# Reading a minibinder interface on a flatworm protein

The target is a polysaccharide biosynthesis domain-containing protein from Platyhelminthes, and the sequence used here may be just one domain of it. Its binding site brings together helices, strands and loops, with a mix of nonpolar and charged side chains.

Target sequence: MVDLCRSDYQNDTLLEMSWAMAAYDHAETHYNILCAVPDARILRLSAVDDRICKTFSETFPHLNVDCFTEDDIKSEEQKELWRSFCNEFDGVVEDYNRGTLLRLDSSGGYDEKNTCIVPRVQFLAIEIARNRRGLNNRIHQIKSEQ

Starting minibinder, 73 residues: SEKREKFLKRFAKLIFKAFFEMLEDFIDSNDDEEEKREMIEEFEEFVEYLREIVDDEELREMFEEFEEFAKRQ

Predicted complex (target, then binder):
Amino acid sequence: MVDLCRSDYQNDTLLEMSWAMAAYDHAETHYNILCAVPDARILRLSAVDDRICKTFSETFPHLNVDCFTEDDIKSEEQKELWRSFCNEFDGVVEDYNRGTLLRLDSSGGYDEKNTCIVPRVQFLAIEIARNRRGLNNRIHQIKSEQ
Amino acid sequence: SEKREKFLKRFAKLIFKAFFEMLEDFIDSNDDEEEKREMIEEFEEFVEYLREIVDDEELREMFEEFEEFAKRQ
Repeated sequence: MVDLCRSDYQNDTLLEMSWAMAAYDHAETHYNILCAVPDARILRLSAVDDRICKTFSETFPHLNVDCFTEDDIKSEEQKELWRSFCNEFDGVVEDYNRGTLLRLDSSGGYDEKNTCIVPRVQFLAIEIARNRRGLNNRIHQIKSEQ
Repeated sequence: SEKREKFLKRFAKLIFKAFFEMLEDFIDSNDDEEEKREMIEEFEEFVEYLREIVDDEELREMFEEFEEFAKRQ
């Protein structure tokens, strides 16, 4: 289960949507960075990228990080694995469980059909893998051809 | 705000689904009937706001799911 900034609701209503606007701003910034950087493989997303990447590779060797469906990560079995994975980073990654926008197909942008909401550390795991495999370099290529 | 409306129009179904799941978890985990009622009322206000700014048949079907859930509470 994603903890969508529940602590931020103390003085906010659902109509204020402060966490959702922050998640949207983050996604916009992330996409703009990918557009601007010729080689995404050099990007660091956290202080512990190597640890996240190692644990991710060990836990989800079969996930196609290039492109997947929501069912690929939200089946009951996958939800349990991701919950366990994310909880390993409680106290290690700041706001590890905060709701974050994640693209399903790494060759696309953040449109509604290509976007899901996941815990921050799940976003980090997948996007670090996408960066290191050069998959995110395609975003700069597409922007440059336009 | 203008940015908020653009965001909601672009991601309405994604946001609604996320907030409805949060509501369901809150209701299932809370024993305070007044707090539950207040949260459902707040969610109803959110639904009315979305109706005003987004015209989407799939979203309206999702609103019906919420209405059935609210009736059971």

All structures and binding outcomes here come from computational prediction, and none is measured. Each mutant is made from, and compared with, the best design so far, called the current lead.

## The two binder helices and their partners

After L8I+K13H, is the binder predicted to hold the target more or less avidly? Less avidly, it seems, so the starting design stays. Binder Leu8 rests on target Met17, while binder Lys13 engages target Glu112 through packing, a salt bridge and a backbone hydrogen bond. Histidine, shorter and mostly neutral, may lose the charge pairing, but the mutant cannot be placed reliably and neither substitution is isolated.

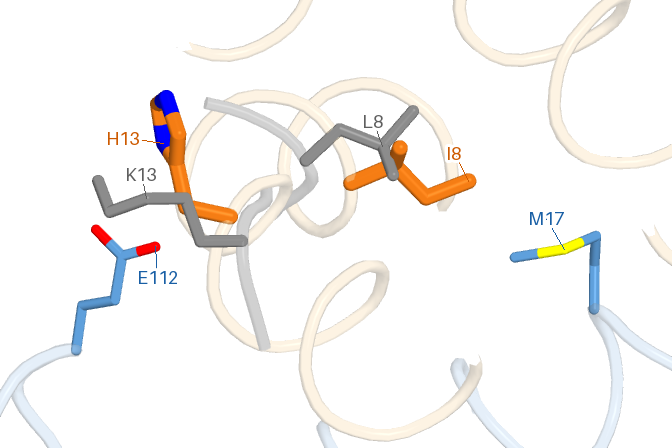
K13H and L8I near target Met17 and Glu112, with old side chains gray, new ones orange and target residues blue. Here and below, any dashes link polar atoms that lie close in one sampled model; the text follows the consensus of the predictions, so the two can differ.

Would R10W+F19M hurt the binder's modelled grip? Yes, it would weaken it greatly, and the pair is dropped. Binder Arg10 hydrogen-bonds to the backbone of target Tyr110, and binder Phe19 lies against target Leu14, Met17 and Trp19. Either contact could suffer, and the mutant yields no dependable pose to show which.

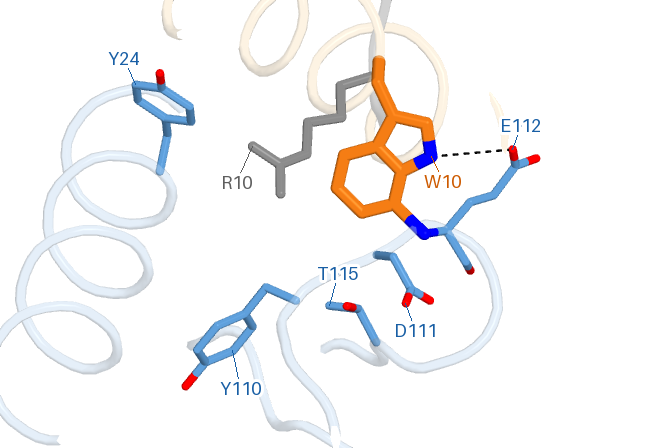
R10W beside target Tyr24, Tyr110 and Glu112.

What binding outcome is expected for S29Q+Y49I? Likely comparable to the current lead, which is retained. Binder Ser29 only grazes target Arg6, and glutamine finds no lasting partner. Binder position 49 brushes target Leu15 as either tyrosine or isoleucine, so little appears to be at stake.

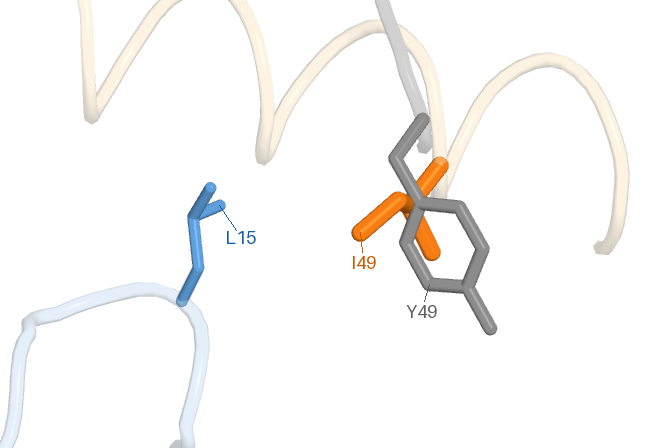
Y49I beside target Leu15.

Is S29Y+F46W positive, negative or null for predicted affinity? Strongly negative, most likely, and it is discarded. Binder Ser29 has just its glancing contact with target Arg6, whereas Phe46, on the binder's second helix, sits against target Leu15. Both substitutions add bulk, but without a trustworthy mutant pose, crowding remains a guess.

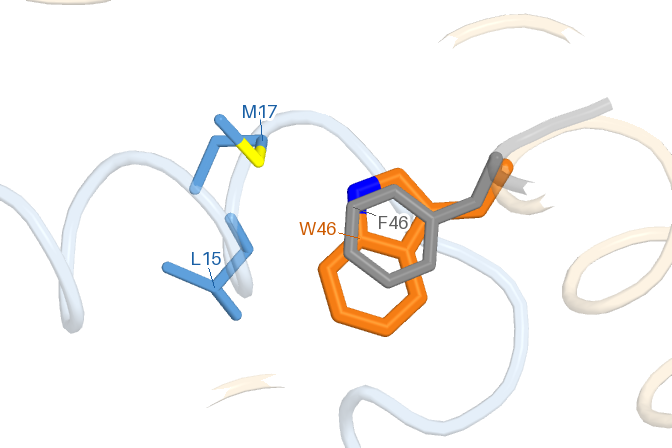
F46W near target Leu15 and Met17.

After I15W+F46Y, is modelled binding tighter or looser? Apparently neither, so the current lead stands. Binder Ile15 skims target Met17 and Ala20, while tryptophan reaches target Trp19, Ala20, Leu101 and Ile117. Binder position 46 trades target Leu15 for Met17. Other packing is gained too, although binder Lys3 leaves target Tyr24. More contact need not mean better predicted binding.

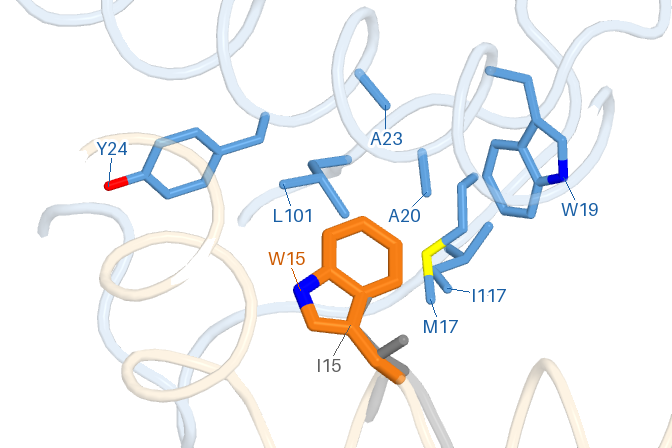
I15W among target Trp19, Ala20, Leu101 and Ile117.

## The target's strands and neighbouring helix

Would L14V+E38R be expected to hurt the binder's grip? No, it would improve it, and this mutant becomes the current lead. Binder Val14 keeps leucine's packing against target Thr115, Cys116 and Ile117, and exchanges a backbone hydrogen bond to target Glu112 for packing there. Binder Arg4, Ile15 and Ala18 gain contacts with target Met21, Met17 and Ile117, respectively. A smaller side chain may let the helix settle closer. Binder position 38 has no steady target contact before or after, though its charge reversal could still contribute.

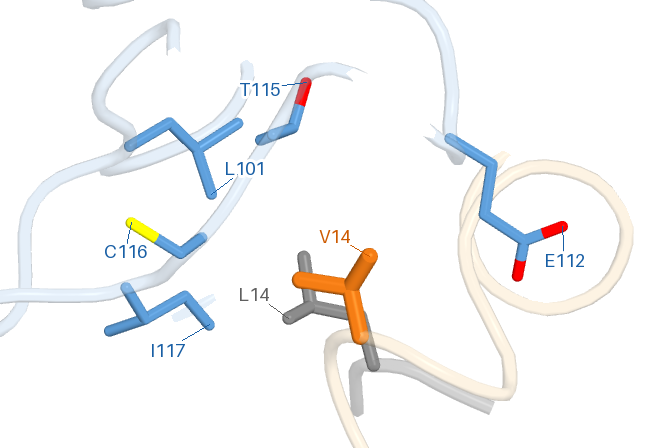
L14V against target Glu112, Thr115, Cys116 and Ile117.

How is I15M+L23Q expected to bind relative to the current lead? Likely less well, so it is set aside. Binder position 15 moves from target Met17 to Ala20 and Ile117. The pose changes, separating binder Lys3 from target Tyr24 and binder Val14 from target Cys116. Binder position 23 has no stable target partner in either form, but glutamine might disturb the binder's own packing.

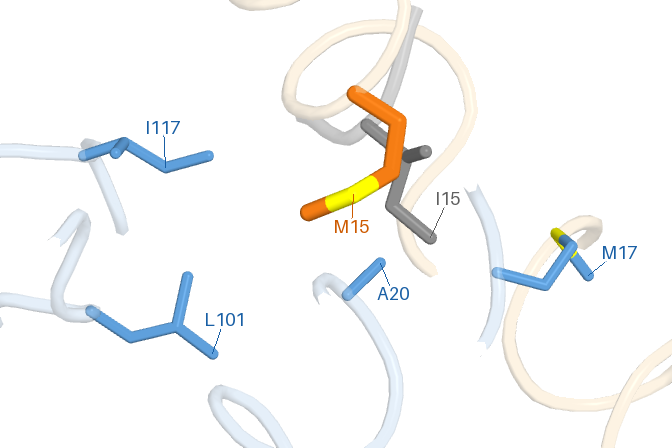
I15M near target Met17, Ala20 and Ile117.

Does F7D+E42Y rate as positive, negative or null for computed affinity? Very negative, most likely, and it is not kept. Binder Phe7 covers target Ala20, Met21 and Tyr24, while binder Glu42 touches target Leu14 and lies near the like-charged target Asp12. No convincing mutant pose emerges. Putting aspartate on a largely nonpolar patch plausibly costs more than removing that repulsion saves, though tyrosine may also fit poorly.

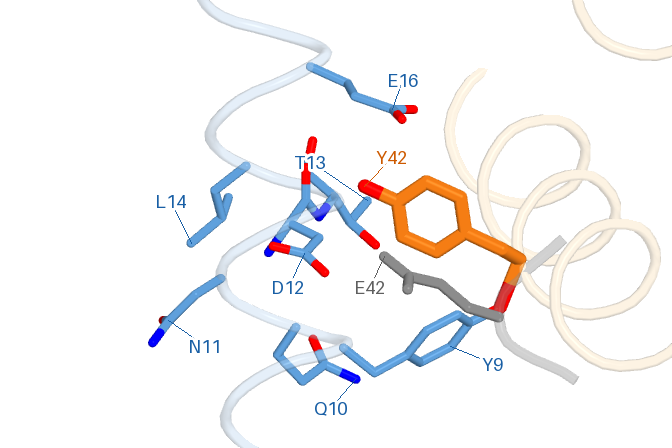
E42Y near target Asp12, Leu14 and Glu16.

After A18Y, is the binder predicted to bind more or less avidly? More avidly, it seems, and the substitution is carried forward. Binder Ala18 touches only target Ile117; tyrosine keeps that contact and adds target Trp19. Binder Phe7 and Phe11 gain target Leu101, although Phe7 loses target Met21, and binder Lys3 forms a salt bridge with target Glu28. This lone substitution earns the credit, probably because its ring fills space that a methyl group leaves open.

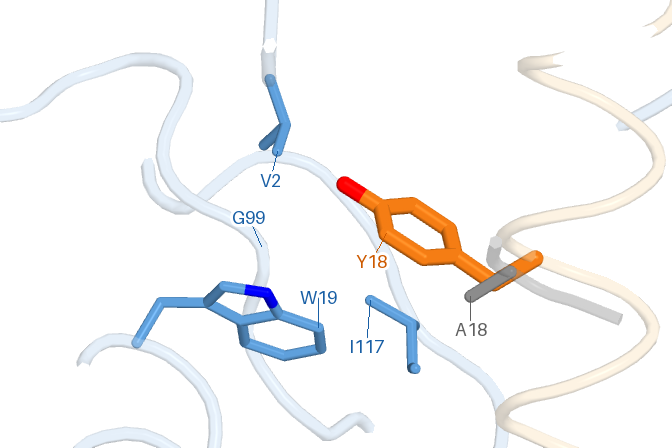
A18Y beside target Trp19 and Ile117.

## The start of the binder's first helix

Would R10V hurt the predicted grip? Yes, severely, so arginine stays. Binder Arg10 donates a hydrogen bond to the backbone of target Tyr110, which valine's short, nonpolar side chain cannot do. That loss is a reasonable explanation, although the mutant has no reliable placement to confirm it.

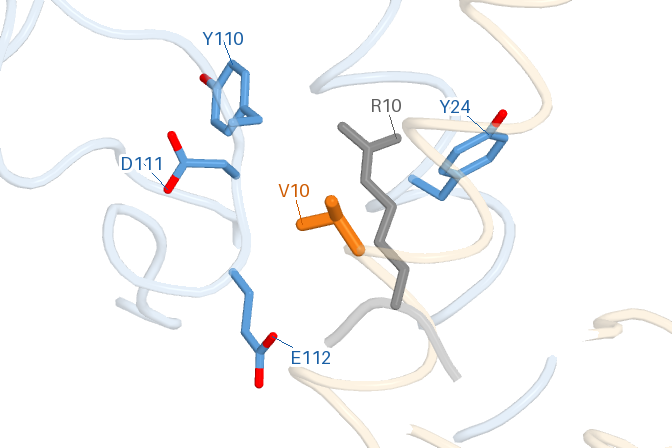
R10V near target Tyr24, Tyr110 and Glu112.

What is the expected binding outcome of R4L+F19L? Likely improved, making it the current lead. Binder Arg4 hydrogen-bonds to the backbone of target Leu15 and leans on target Met21, whereas leucine only brushes target Ala20 and Met21. Binder position 19 goes from touching target Leu4, Leu14, Met17 and Trp19 to Met17 alone. The binder also repositions; these thinner contacts do not themselves explain the gain.

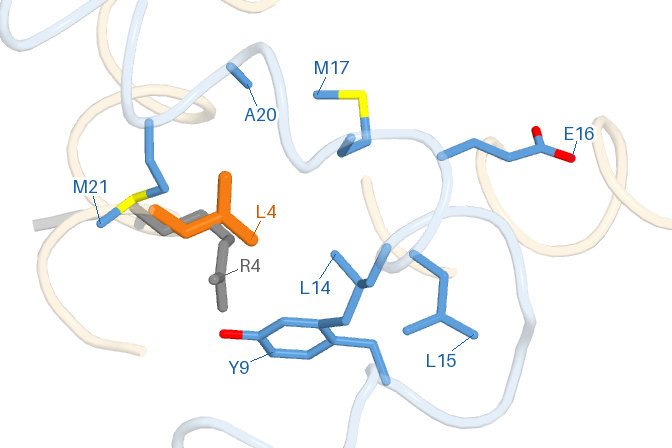
R4L near target Leu15, Ala20 and Met21.

Is F7V+A12G positive, negative or null for modelled affinity? Positive, most likely, and both substitutions are adopted. Binder Val7 keeps target Ala20 and Tyr24 while exchanging Leu101 for Met21, and binder Gly12 preserves the backbone hydrogen bond to target Glu112. In the adjusted pose, binder Arg10 meets target Tyr24, and binder Ile15 and Leu19 meet target Trp19. Less bulk may allow a snugger fit, but the two contributions cannot be separated.

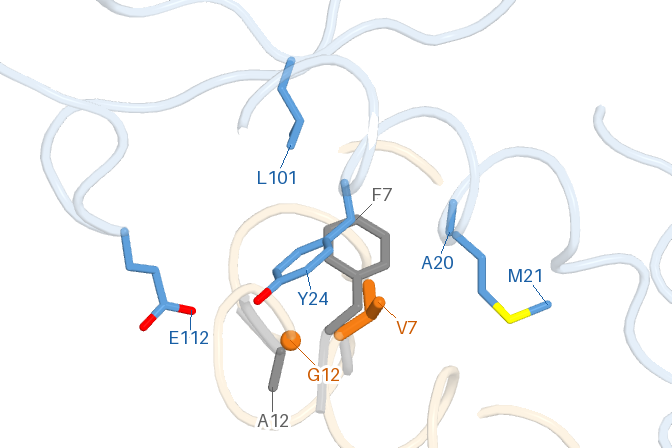
F7V and A12G with target Ala20, Met21, Tyr24 and Glu112.

After R10D, is computed binding more or less avid? Apparently neither, and the current lead is unchanged. Binder Asp10 lacks arginine's bond to the target Tyr110 backbone, but still lies against target Tyr24 and now hydrogen-bonds to it. The pose moves, and binder Asp25 loses a salt bridge to target Lys79. Set beside the earlier valine mutant, this suggests that hydrogen bonding matters more here than the sign of the charge.

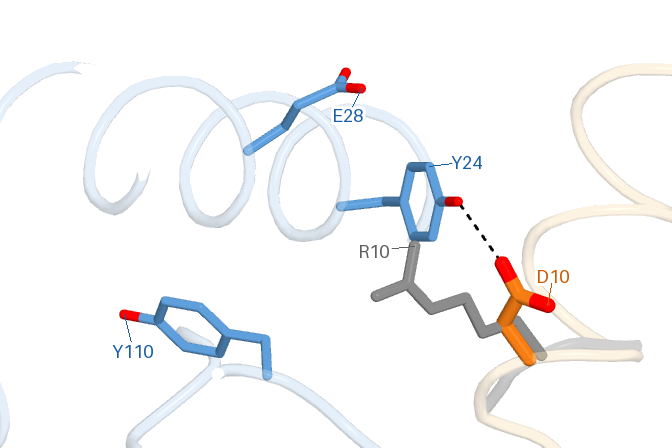
R10D with target Tyr24, Glu28 and Tyr110.

Would K3R+D31K hurt the binder's grip? No, binding is predicted to hold steady, and the pair is not adopted. Binder Arg3 retains lysine's contact with target Met21 and salt bridge to target Asp25, but loses target Tyr24. Binder loop position 31 remains unengaged, and binder Glu21 gains a salt bridge to target Lys79. Either positive side chain seems to serve at binder position 3.

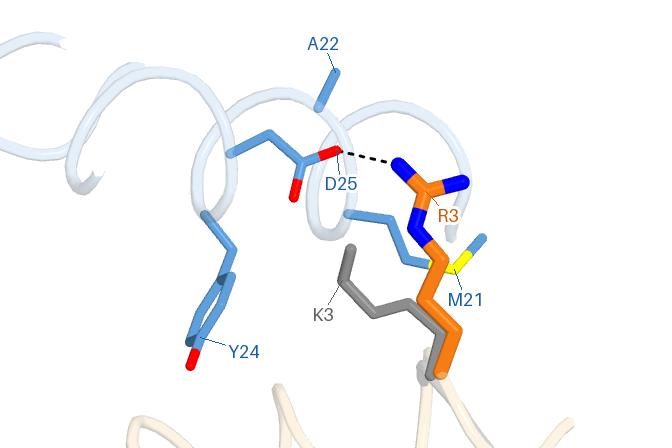
K3R beside target Met21, Tyr24 and Asp25.

## Around target Glu112 and the adjoining strand

How should V14R+Y18Q compare with the current lead in predicted binding? Likely much impaired, so it is dropped. Binder Val14 nestles against target Glu112, Thr115, Cys116 and Ile117, and binder Tyr18 spans target Trp19 and Ile117. Flexible polar replacements probably suit this packing badly, although the mutant's position is too uncertain to inspect.

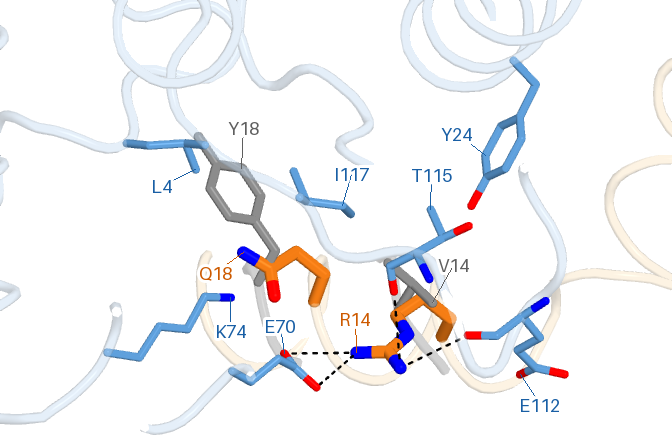
V14R and Y18Q with target Glu112, Thr115 and Ile117.

Is V7M+V14L positive, negative or null for expected affinity? Sharply negative, most likely, and both valines remain. Binder Met7 keeps valine's partners. Binder Leu14 regains the backbone hydrogen bond to target Glu112 but stops packing against it and target Cys116. As the pose moves, binder Arg10, Ile15 and Asp25 lose target Tyr24, Trp19 and Lys79, respectively. Either longer side chain may push the helix out of place.

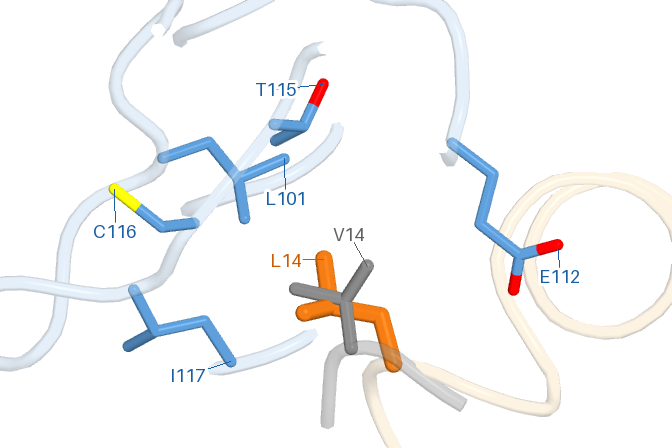
V14L against target Glu112, Thr115, Cys116 and Ile117.

After L8V+K13H, is the binder modelled to bind more or less avidly? Less avidly, it seems, and neither substitution is kept. Binder position 8 loses only a faint touch on target Met17, but binder His13 loses all of lysine's interactions with target Glu112. Binder Gly12 also releases that glutamate, while binder Arg10 and Val14 lose target Tyr24 and Thr115, respectively. Both K13H mutants thus point toward lysine's importance, though both also alter binder Leu8.

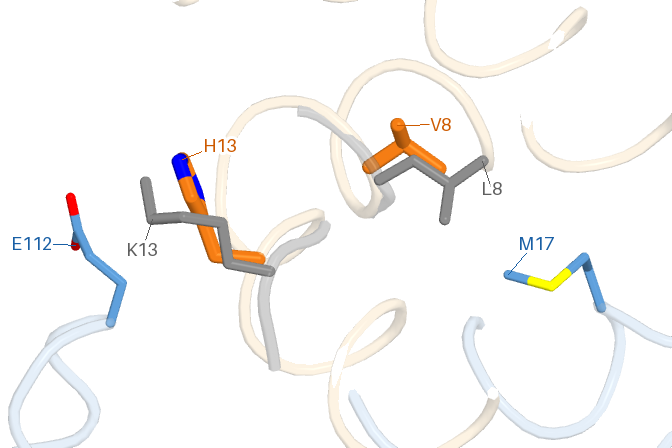
K13H and L8V near target Met17 and Glu112.

Would F11D hurt the computed grip? Yes, it would weaken it greatly, so phenylalanine stays. Binder Phe11 sits among target Tyr24, Leu101, Tyr110, Glu112 and Thr115. Aspartate retains only the Tyr24 packing and brings negative charge close to Glu112. The binder shifts, its Lys3 leaving target Tyr24 and its Val7 leaving target Ala20 and Met21. Lost packing and repulsion probably act together.

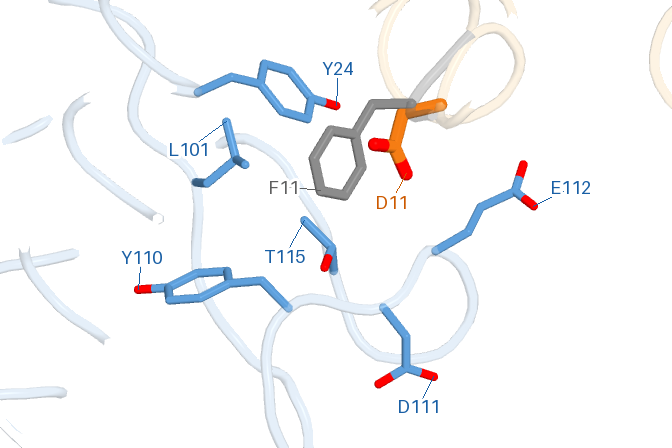
F11D among target Tyr24, Leu101, Tyr110 and Glu112.

What binding outcome is expected for R10P+V14P? Likely far below the current lead, which stays. Binder Pro10 gives up target Tyr24 and Tyr110 and merely grazes target Glu112, while binder Pro14 only skims the strand that valine covers. The altered pose adds some packing, but binder Gly12 and Lys13 lose their backbone hydrogen bonds to target Glu112, and binder Asp56 approches that like charge. Proline lacks a backbone amide hydrogen and probably distorts the helix.

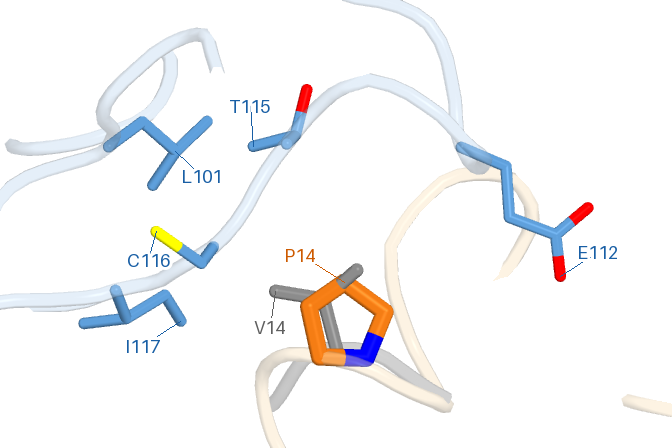
V14P beside target Thr115, Cys116 and Ile117.

## The whole interface

The best design overall carries R4L+F7V+A12G+L14V+A18Y+F19L+E38R. It is predicted to bind far better than the starting design, with a confidently modelled interface.

Final sequence: SEKLEKVLKRFGKVIFKYLFEMLEDFIDSNDDEEEKRRMIEEFEEFVEYLREIVDDEELREMFEEFEEFAKRQ

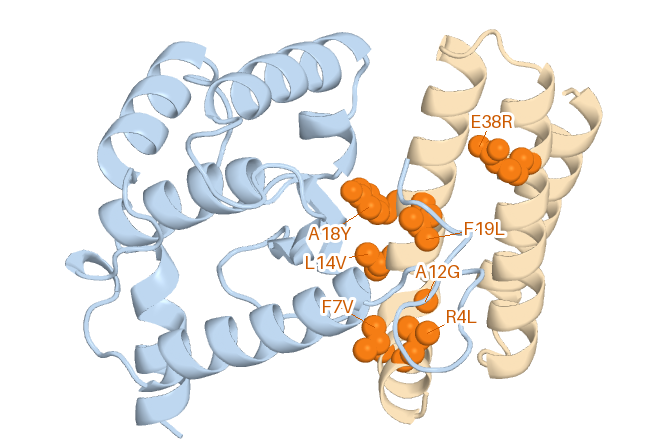
The final complex, with the target pale blue, the binder pale orange and side chains that differ from the start as orange spheres.

The predictions favor an interface carried by the binder's first helix. Its clearest preferences are aromatic: binder Phe11 among target Tyr24, Leu101 and Tyr110, and binder Tyr18 against target Trp19 and Ile117. Compact valines are favored at binder position 7, facing the target helix, and position 14, facing the strand, although that evidence comes from paired substitutions. The same caution applies to binder Leu4, Gly12 and Leu19.

Around this packing, the predictions favor a positive side chain at binder position 3 for target Asp25, a polar hydrogen-bonding one at binder position 10, and binder Lys13 with the adjacent backbone holding target Glu112. Binder Lys17, Glu21 and Asp25 add salt bridges to target Glu70, Lys74 and Lys79, none probed by substitution, while the second helix covers target Leu4, Leu14, Leu15 and Met17.

On the binder, the predictions argue most directly against aspartate at position 11 and valine at position 10. Paired mutants also caution against charged or polar replacements at positions 7, 14 and 18, lengthening both valines, histidine at position 13, and proline within the contact helix.